# Mutating a minibinder against a polymerase beta nucleotidyltransferase domain

The target is a polymerase beta nucleotidyltransferase domain-containing protein from Bacteroidota.

Target sequence: MKLTLEQIDQIKIFFSDKPVKKVYLFGSYARGEANENSDVDLLIDWDYSRIIGLDYVFWWEEIKELLHKDVDFVSLKYVSPLIENYVNEDKILIYEA

Starting binder: MTLVERARIVTEYAIAFGLIKEAFEEFKELKKQNPSKSDMEIVLYALEYVMAAHLRRRYLENQ

Modelled complex:
Amino acid sequence: MKLTLEQIDQIKIFFSDKPVKKVYLFGSYARGEANENSDVDLLIDWDYSRIIGLDYVFWWEEIKELLHKDVDFVSLKYVSPLIENYVNEDKILIYEA
Amino acid sequence: MTLVERARIVTEYAIAFGLIKEAFEEFKELKKQNPSKSDMEIVLYALEYVMAAHLRRRYLENQ
């Protein structure tokens, strides 16, 4: 199962007013291996030249409600070496500011 | 240190260690207990709490 074009467009619109440079999809949805209970794994390249304020805390719940799916945020700057290859092998650019 | 600087530090810590879910859950609990306080004040408390808890966990894991 892959994300629909509508879901991808929702993600693009969601992040268009956020302090991000790029958002990548990775994990099972990027590989087309997801099921209806799979998390949407997002790799986010935050724009640290802008202020990332307290509203950040609500963004996870907001995008989860928007997509009606669980969502995980992984920040590109802080990707653990333990998962770096996994994330980088399958990532698909879905938003660029 | 200004309030804006405190907010930035705790927010960037949560981003660095993937603590957004924990911060939101703490916010929800604190908001139930303090419904008249502003969301911004409660979020700051939630992020500070989550950072402190995570720092303690990191310290214990690195012993």

However plausible they look, the structures and binding effects here are computed predictions, not measurements.

## Helix 2 contacts and the edge of helix 1

Round 1 mutates the binder with I20W, and the variant is predicted to perform worse than the starting design, our first incumbent. I20, on helix 2, sits against target Y56, V57, W60 and F73. With tryptophan there, no reliable bound arrangement emerges. The indole is probably too bulky for this hydrophobic cluster.

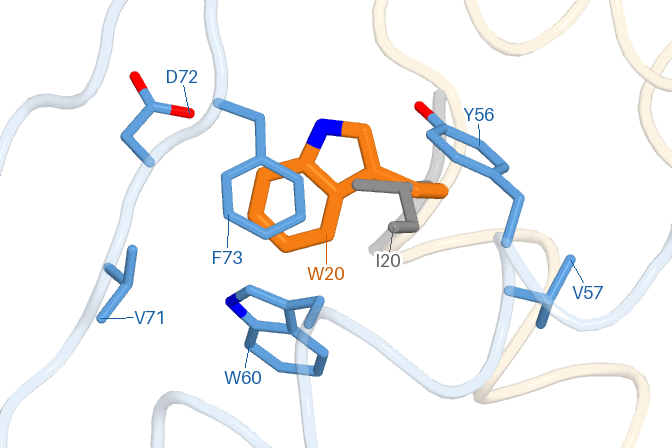
I20W, with the old side chain gray, the new one orange, and target residues including Y56, W60 and F73 blue. Each close-up shows one of several predicted models, with close polar atoms joined by dashes; the text counts only contacts that most of the models share.

In round 2, the binder bearing R8H is expected to engage the target about as tightly as the incumbent does. Neither side chain makes a lasting target contact from this helix 1 position, so there seems little to gain or lose. R8 stays.

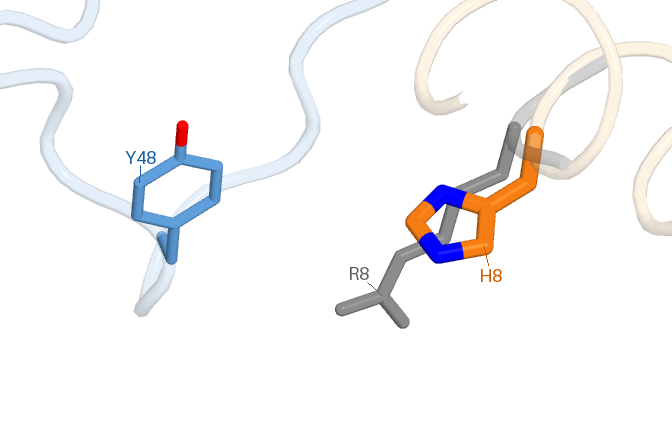
R8H, shown with target Y48.

Round 3 tries F24M, a weaker predicted binder than the incumbent. On helix 2, F24 lies across target V57, F58, W60 and E61, whereas the methionine variant cannot be placed with confidence. A flexible chain may be a poor substitute for a flat ring between aromatic neighbors.

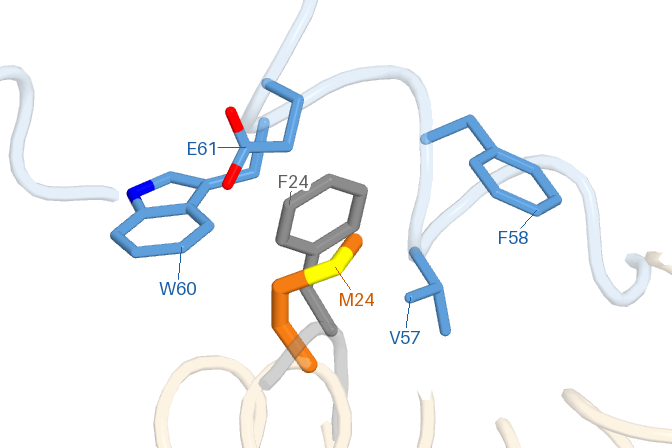
F24M beside target V57, F58, W60 and E61.

Round 4's mutation, F27I, is computed to be strongly affinity-lowering. Further along helix 2, F27 rests on target F58, and the mutant has no convincing docked structure. Shorter, beta-branched isoleucine likely cannot reproduce that aromatic pairing. The starting design remains the incumbent.

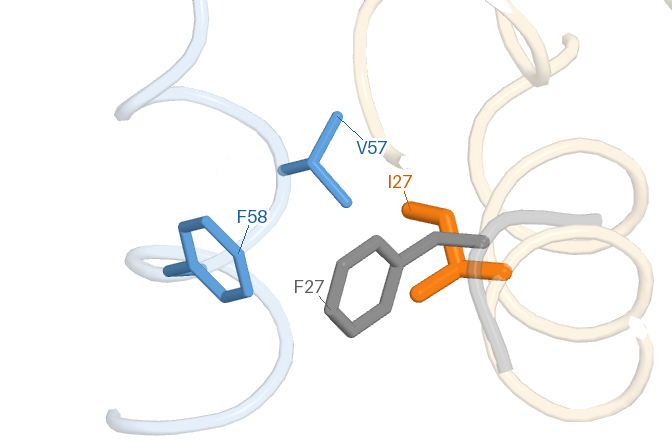
F27I with target V57 and F58.

## Helix 1 and the target's loops

Round 5 brings E12Y, and predicted recognition of the target improves over the incumbent. E12 has no stable partner on the target. Y12 leans against target Y48 and I52 and hydrogen-bonds to the I52 backbone, while binder R8 now touches target I51. Tyrosine seems to suit this loop by offering both a ring for its nonpolar side chains and a polar group for its backbone. E12Y is carried forward.

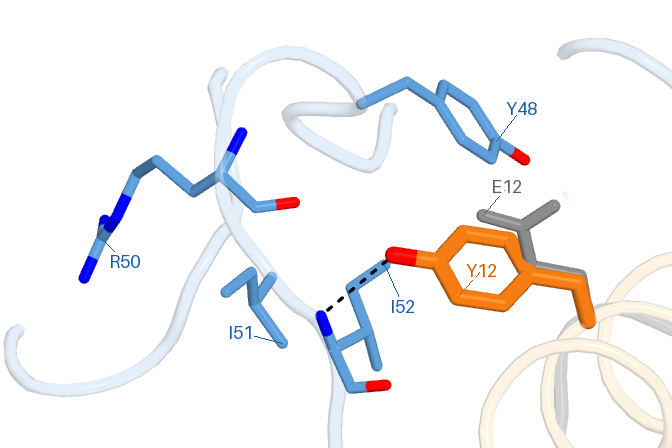
E12Y at target loop residues Y48, R50, I51 and I52.

In round 6, the A16Y variant is predicted to perform far worse than the new incumbent. Both alanine and tyrosine contact target Y78, and binder R8 loses target I51. Those changes hardly explain so large a drop, though the ring may be too big for the space.

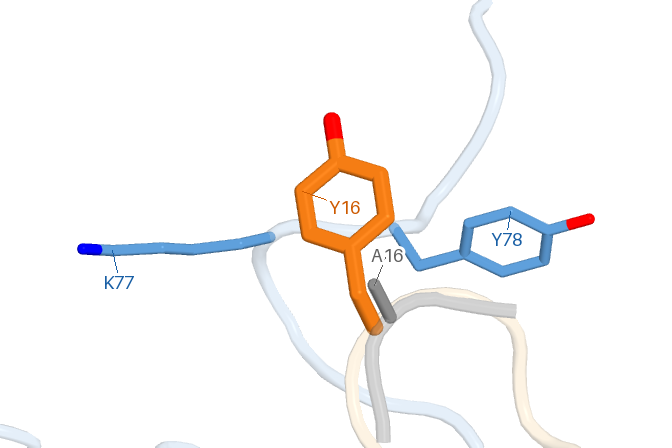
A16Y near target K77 and Y78.

## Around target V57 and F58

Round 7 repeats F24M, now alongside Y12, and this binder is modelled as engaging far less tightly than the incumbent. Methionine still reaches target V57, F58 and W60 but not E61, which instead forms a salt bridge with binder K28. The new charge pair apparently cannot repay the loss of the ring.

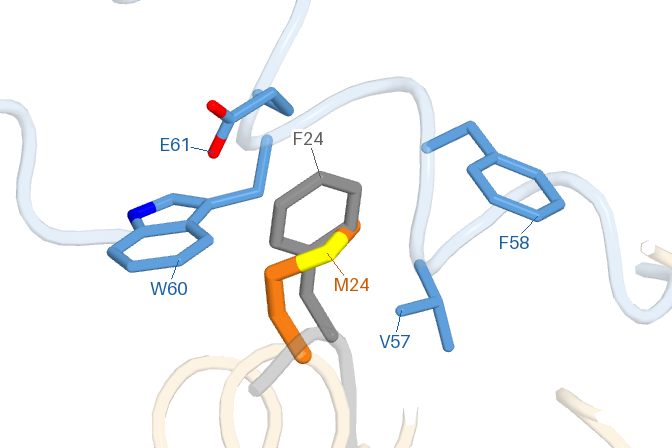
F24M in the Y12 background, with target V57, F58, W60 and E61.

Round 8 tests V43A, a far stronger predicted binder than the incumbent. On helix 3, V43 touches target L54, V57 and F58, and alanine keeps V57 and F58. Binder M40 gains target D55, while binder I20 and A23 give up target V57 and binder R8 leaves target I51. A smaller side chain may let the target's helix settle more comfortably, even though some contacts disappear. E12Y/V43A becomes the incumbent.

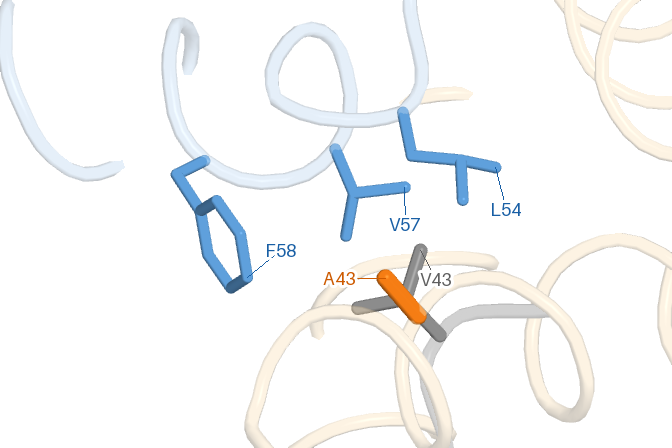
V43A facing target L54, V57 and F58.

## The aromatic cluster and the interface rim

Round 9's I20P is computed to be roughly affinity-preserving. Proline covers target Y56, W60 and F73 just as isoleucine does. The backbone of binder A14 gains a hydrogen bond to target Y56, but binder K21 loses its salt bridge to target D72, and binder M40 parts from target D55. These changes may cancel, and proline is often tolerated near the start of a helix. I20 stays.

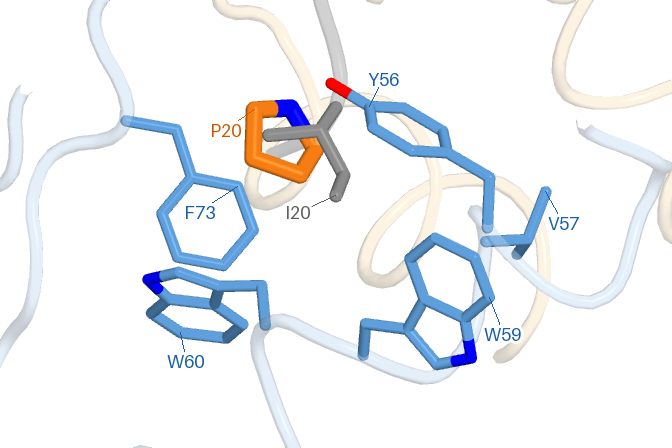
I20P among target Y56, W60 and F73.

With A16E in round 10, predicted recognition is about equal to the incumbent's. Glutamate meets target Y78, as alanine does, and nothing else shifts. Position 16 can therefore take a longer, flexible side chain, which suggests that tyrosine's problem is rigid bulk. A16 is retained.

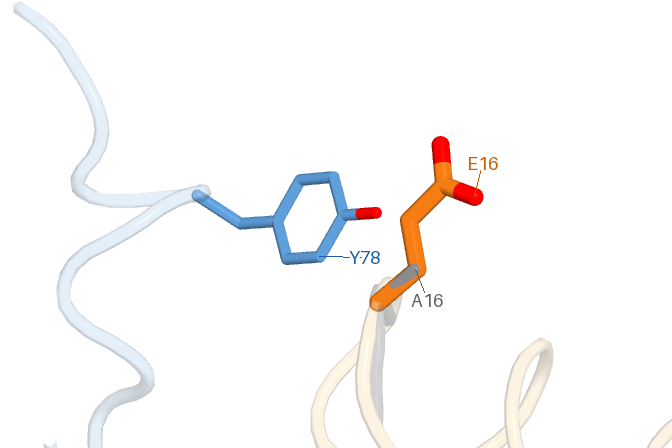
A16E next to target Y78.

In round 11, the M40Q variant is expected to perform on par with the incumbent. From helix 3, methionine lies against target L54, D55 and F58. Glutamine exchanges that packing for a hydrogen bond to D55, seemingly an even trade where polar and nonpolar surfaces meet. The mutation is not kept.

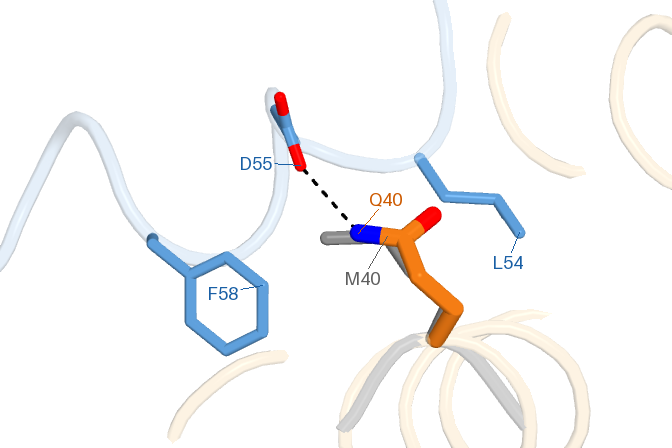
M40Q with target L54, D55 and F58.

Round 12 introduces I20G, and the binder is predicted to engage less tightly than the incumbent. Glycine only grazes target Y56, V57 and W60, and no longer reaches F73. Binder A14 now packs against and hydrogen-bonds to target Y56, while the links to target D72 and D55 go. Proline loses those same links without penalty, so the missing side chain is the likelier cause.

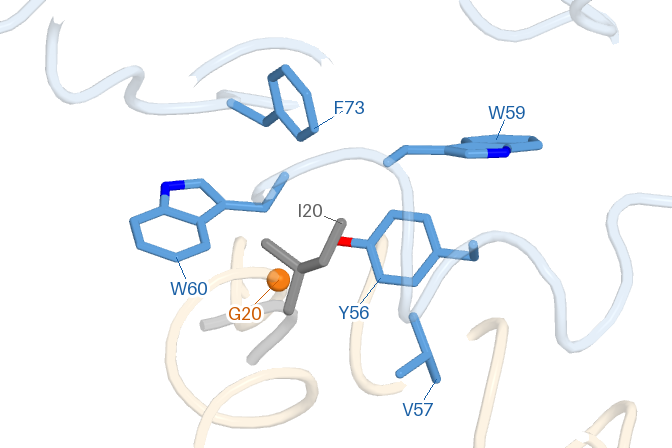
I20G opposite target Y56, V57, W60 and F73.

Round 13 tries I20L, a far weaker binder than the incumbent by prediction. Leucine keeps isoleucine's partners and adds target V57, while binder K21's salt bridge to target D72 breaks. Since I20P tolerates that break, the contacts alone do not explain the result. Leucine branches further from the backbone and may fit this cluster awkwardly.

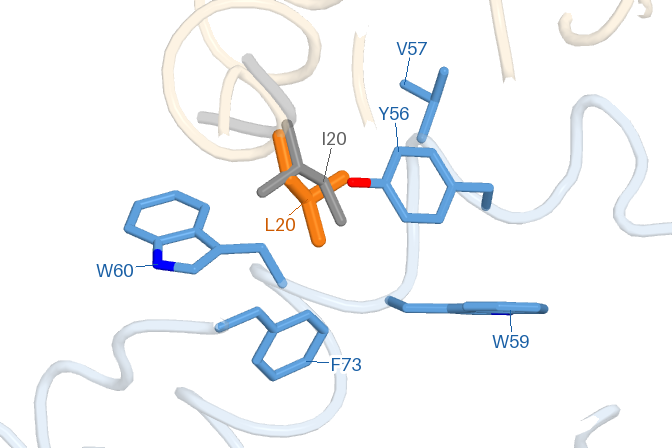
I20L against target Y56, V57, W60 and F73.

## Along helix 1 and the far end of helix 3

Round 14's Y12Q is computed to be affinity-lowering. Glutamine still touches target Y48 but loses both the packing and the backbone hydrogen bond with target I52. This supports the idea that tyrosine's advantage comes from its hold on I52.

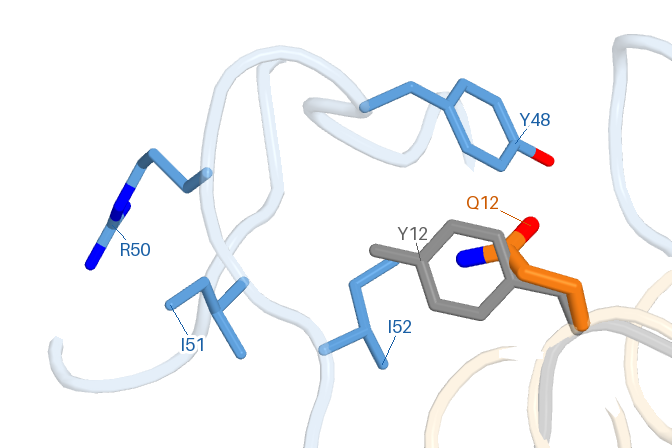
Y12Q beside target Y48, R50, I51 and I52.

With H54D in round 15, modelled recognition is about the same as the incumbent's. Binder position 54 lies late in helix 3, where neither residue keeps contact with the target. That is presumably why the added charge matters little, and H54 stays.

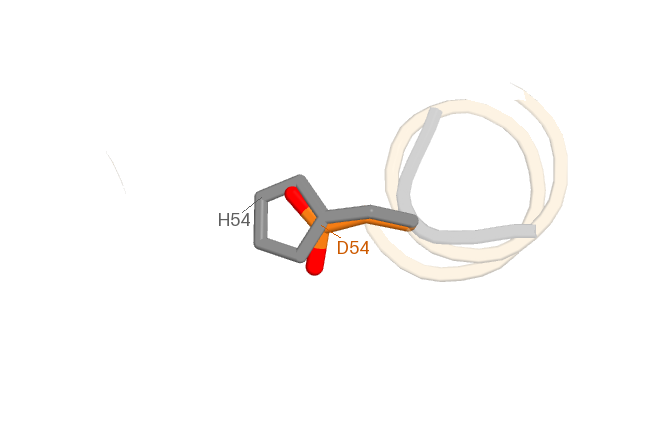
H54D, with no target residue close enough to draw.

In round 16, the I15L variant is predicted to perform far worse than the incumbent. I15 nestles against target W46, I52 and Y56 and makes a backbone hydrogen bond to target S75. Leucine retains all of these and adds target Y78, while binder K21 again loses target D72. The contacts offer no clear cause, but the altered branching could strain a close fit.

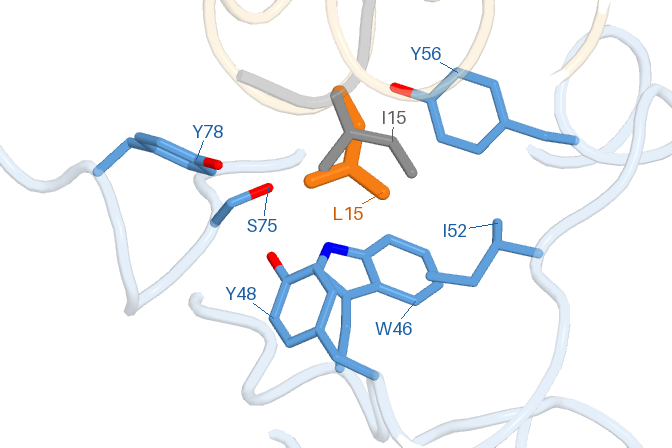
I15L among target W46, I52, Y56, S75 and Y78.

In round 17, the binder bearing A7M is expected to engage far less tightly than the incumbent. A7, on helix 1, abuts target L54, and the methionine variant yields no trustworthy complex. There is probably room for a methyl group here and little more.

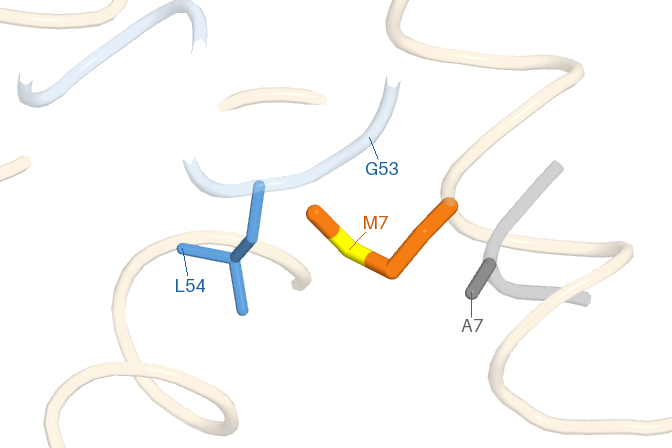
A7M near target G53 and L54.

## What the target wants from a binder

The best design overall is E12Y/V43A, which has a confidently modelled interface and is predicted to bind far better than the start.

Final binder: MTLVERARIVTYYAIAFGLIKEAFEEFKELKKQNPSKSDMEIALYALEYVMAAHLRRRYLENQ

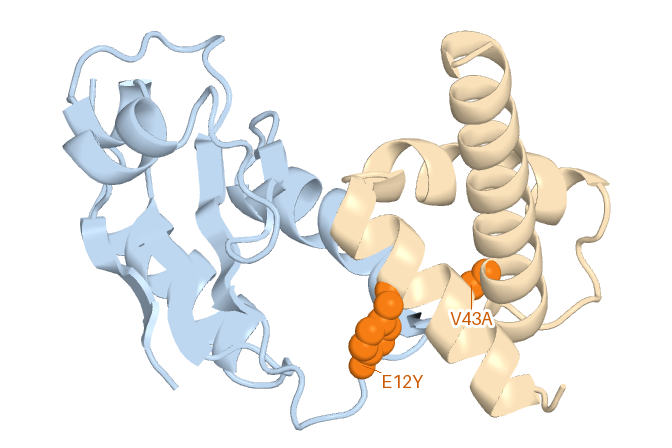
The final complex, with the target pale blue, the binder pale orange, and the E12Y and V43A side chains as orange spheres.

The predictions favor a closely fitted, mostly hydrophobic face. Against the target helix from L54 to E61, they prefer aromatic rings at binder positions 24 and 27 and small alanines at 7 and 43. Binder L44 and L47 add packing there, though neither was varied.

At the target's Y48 to I52 loop, the favored residue is binder Y12, which combines packing with a hydrogen bond to the backbone. Around target Y56, isoleucine suits binder positions 15 and 20, with proline a comparable option at 20. The binder is more forgiving elsewhere, as R8H, A16E, M40Q and H54D each leave predicted binding about unchanged.

The predictions argue against leucine at binder 15 or 20, glycine or tryptophan at 20, methionine at 7, tyrosine at 16, and giving up the rings at 12, 24 or 27. Shape appears to matter more than extra contacts: both leucine mutations reach a new target residue and sharply weaken predicted binding, while V43A sheds contacts and greatly strengthens it.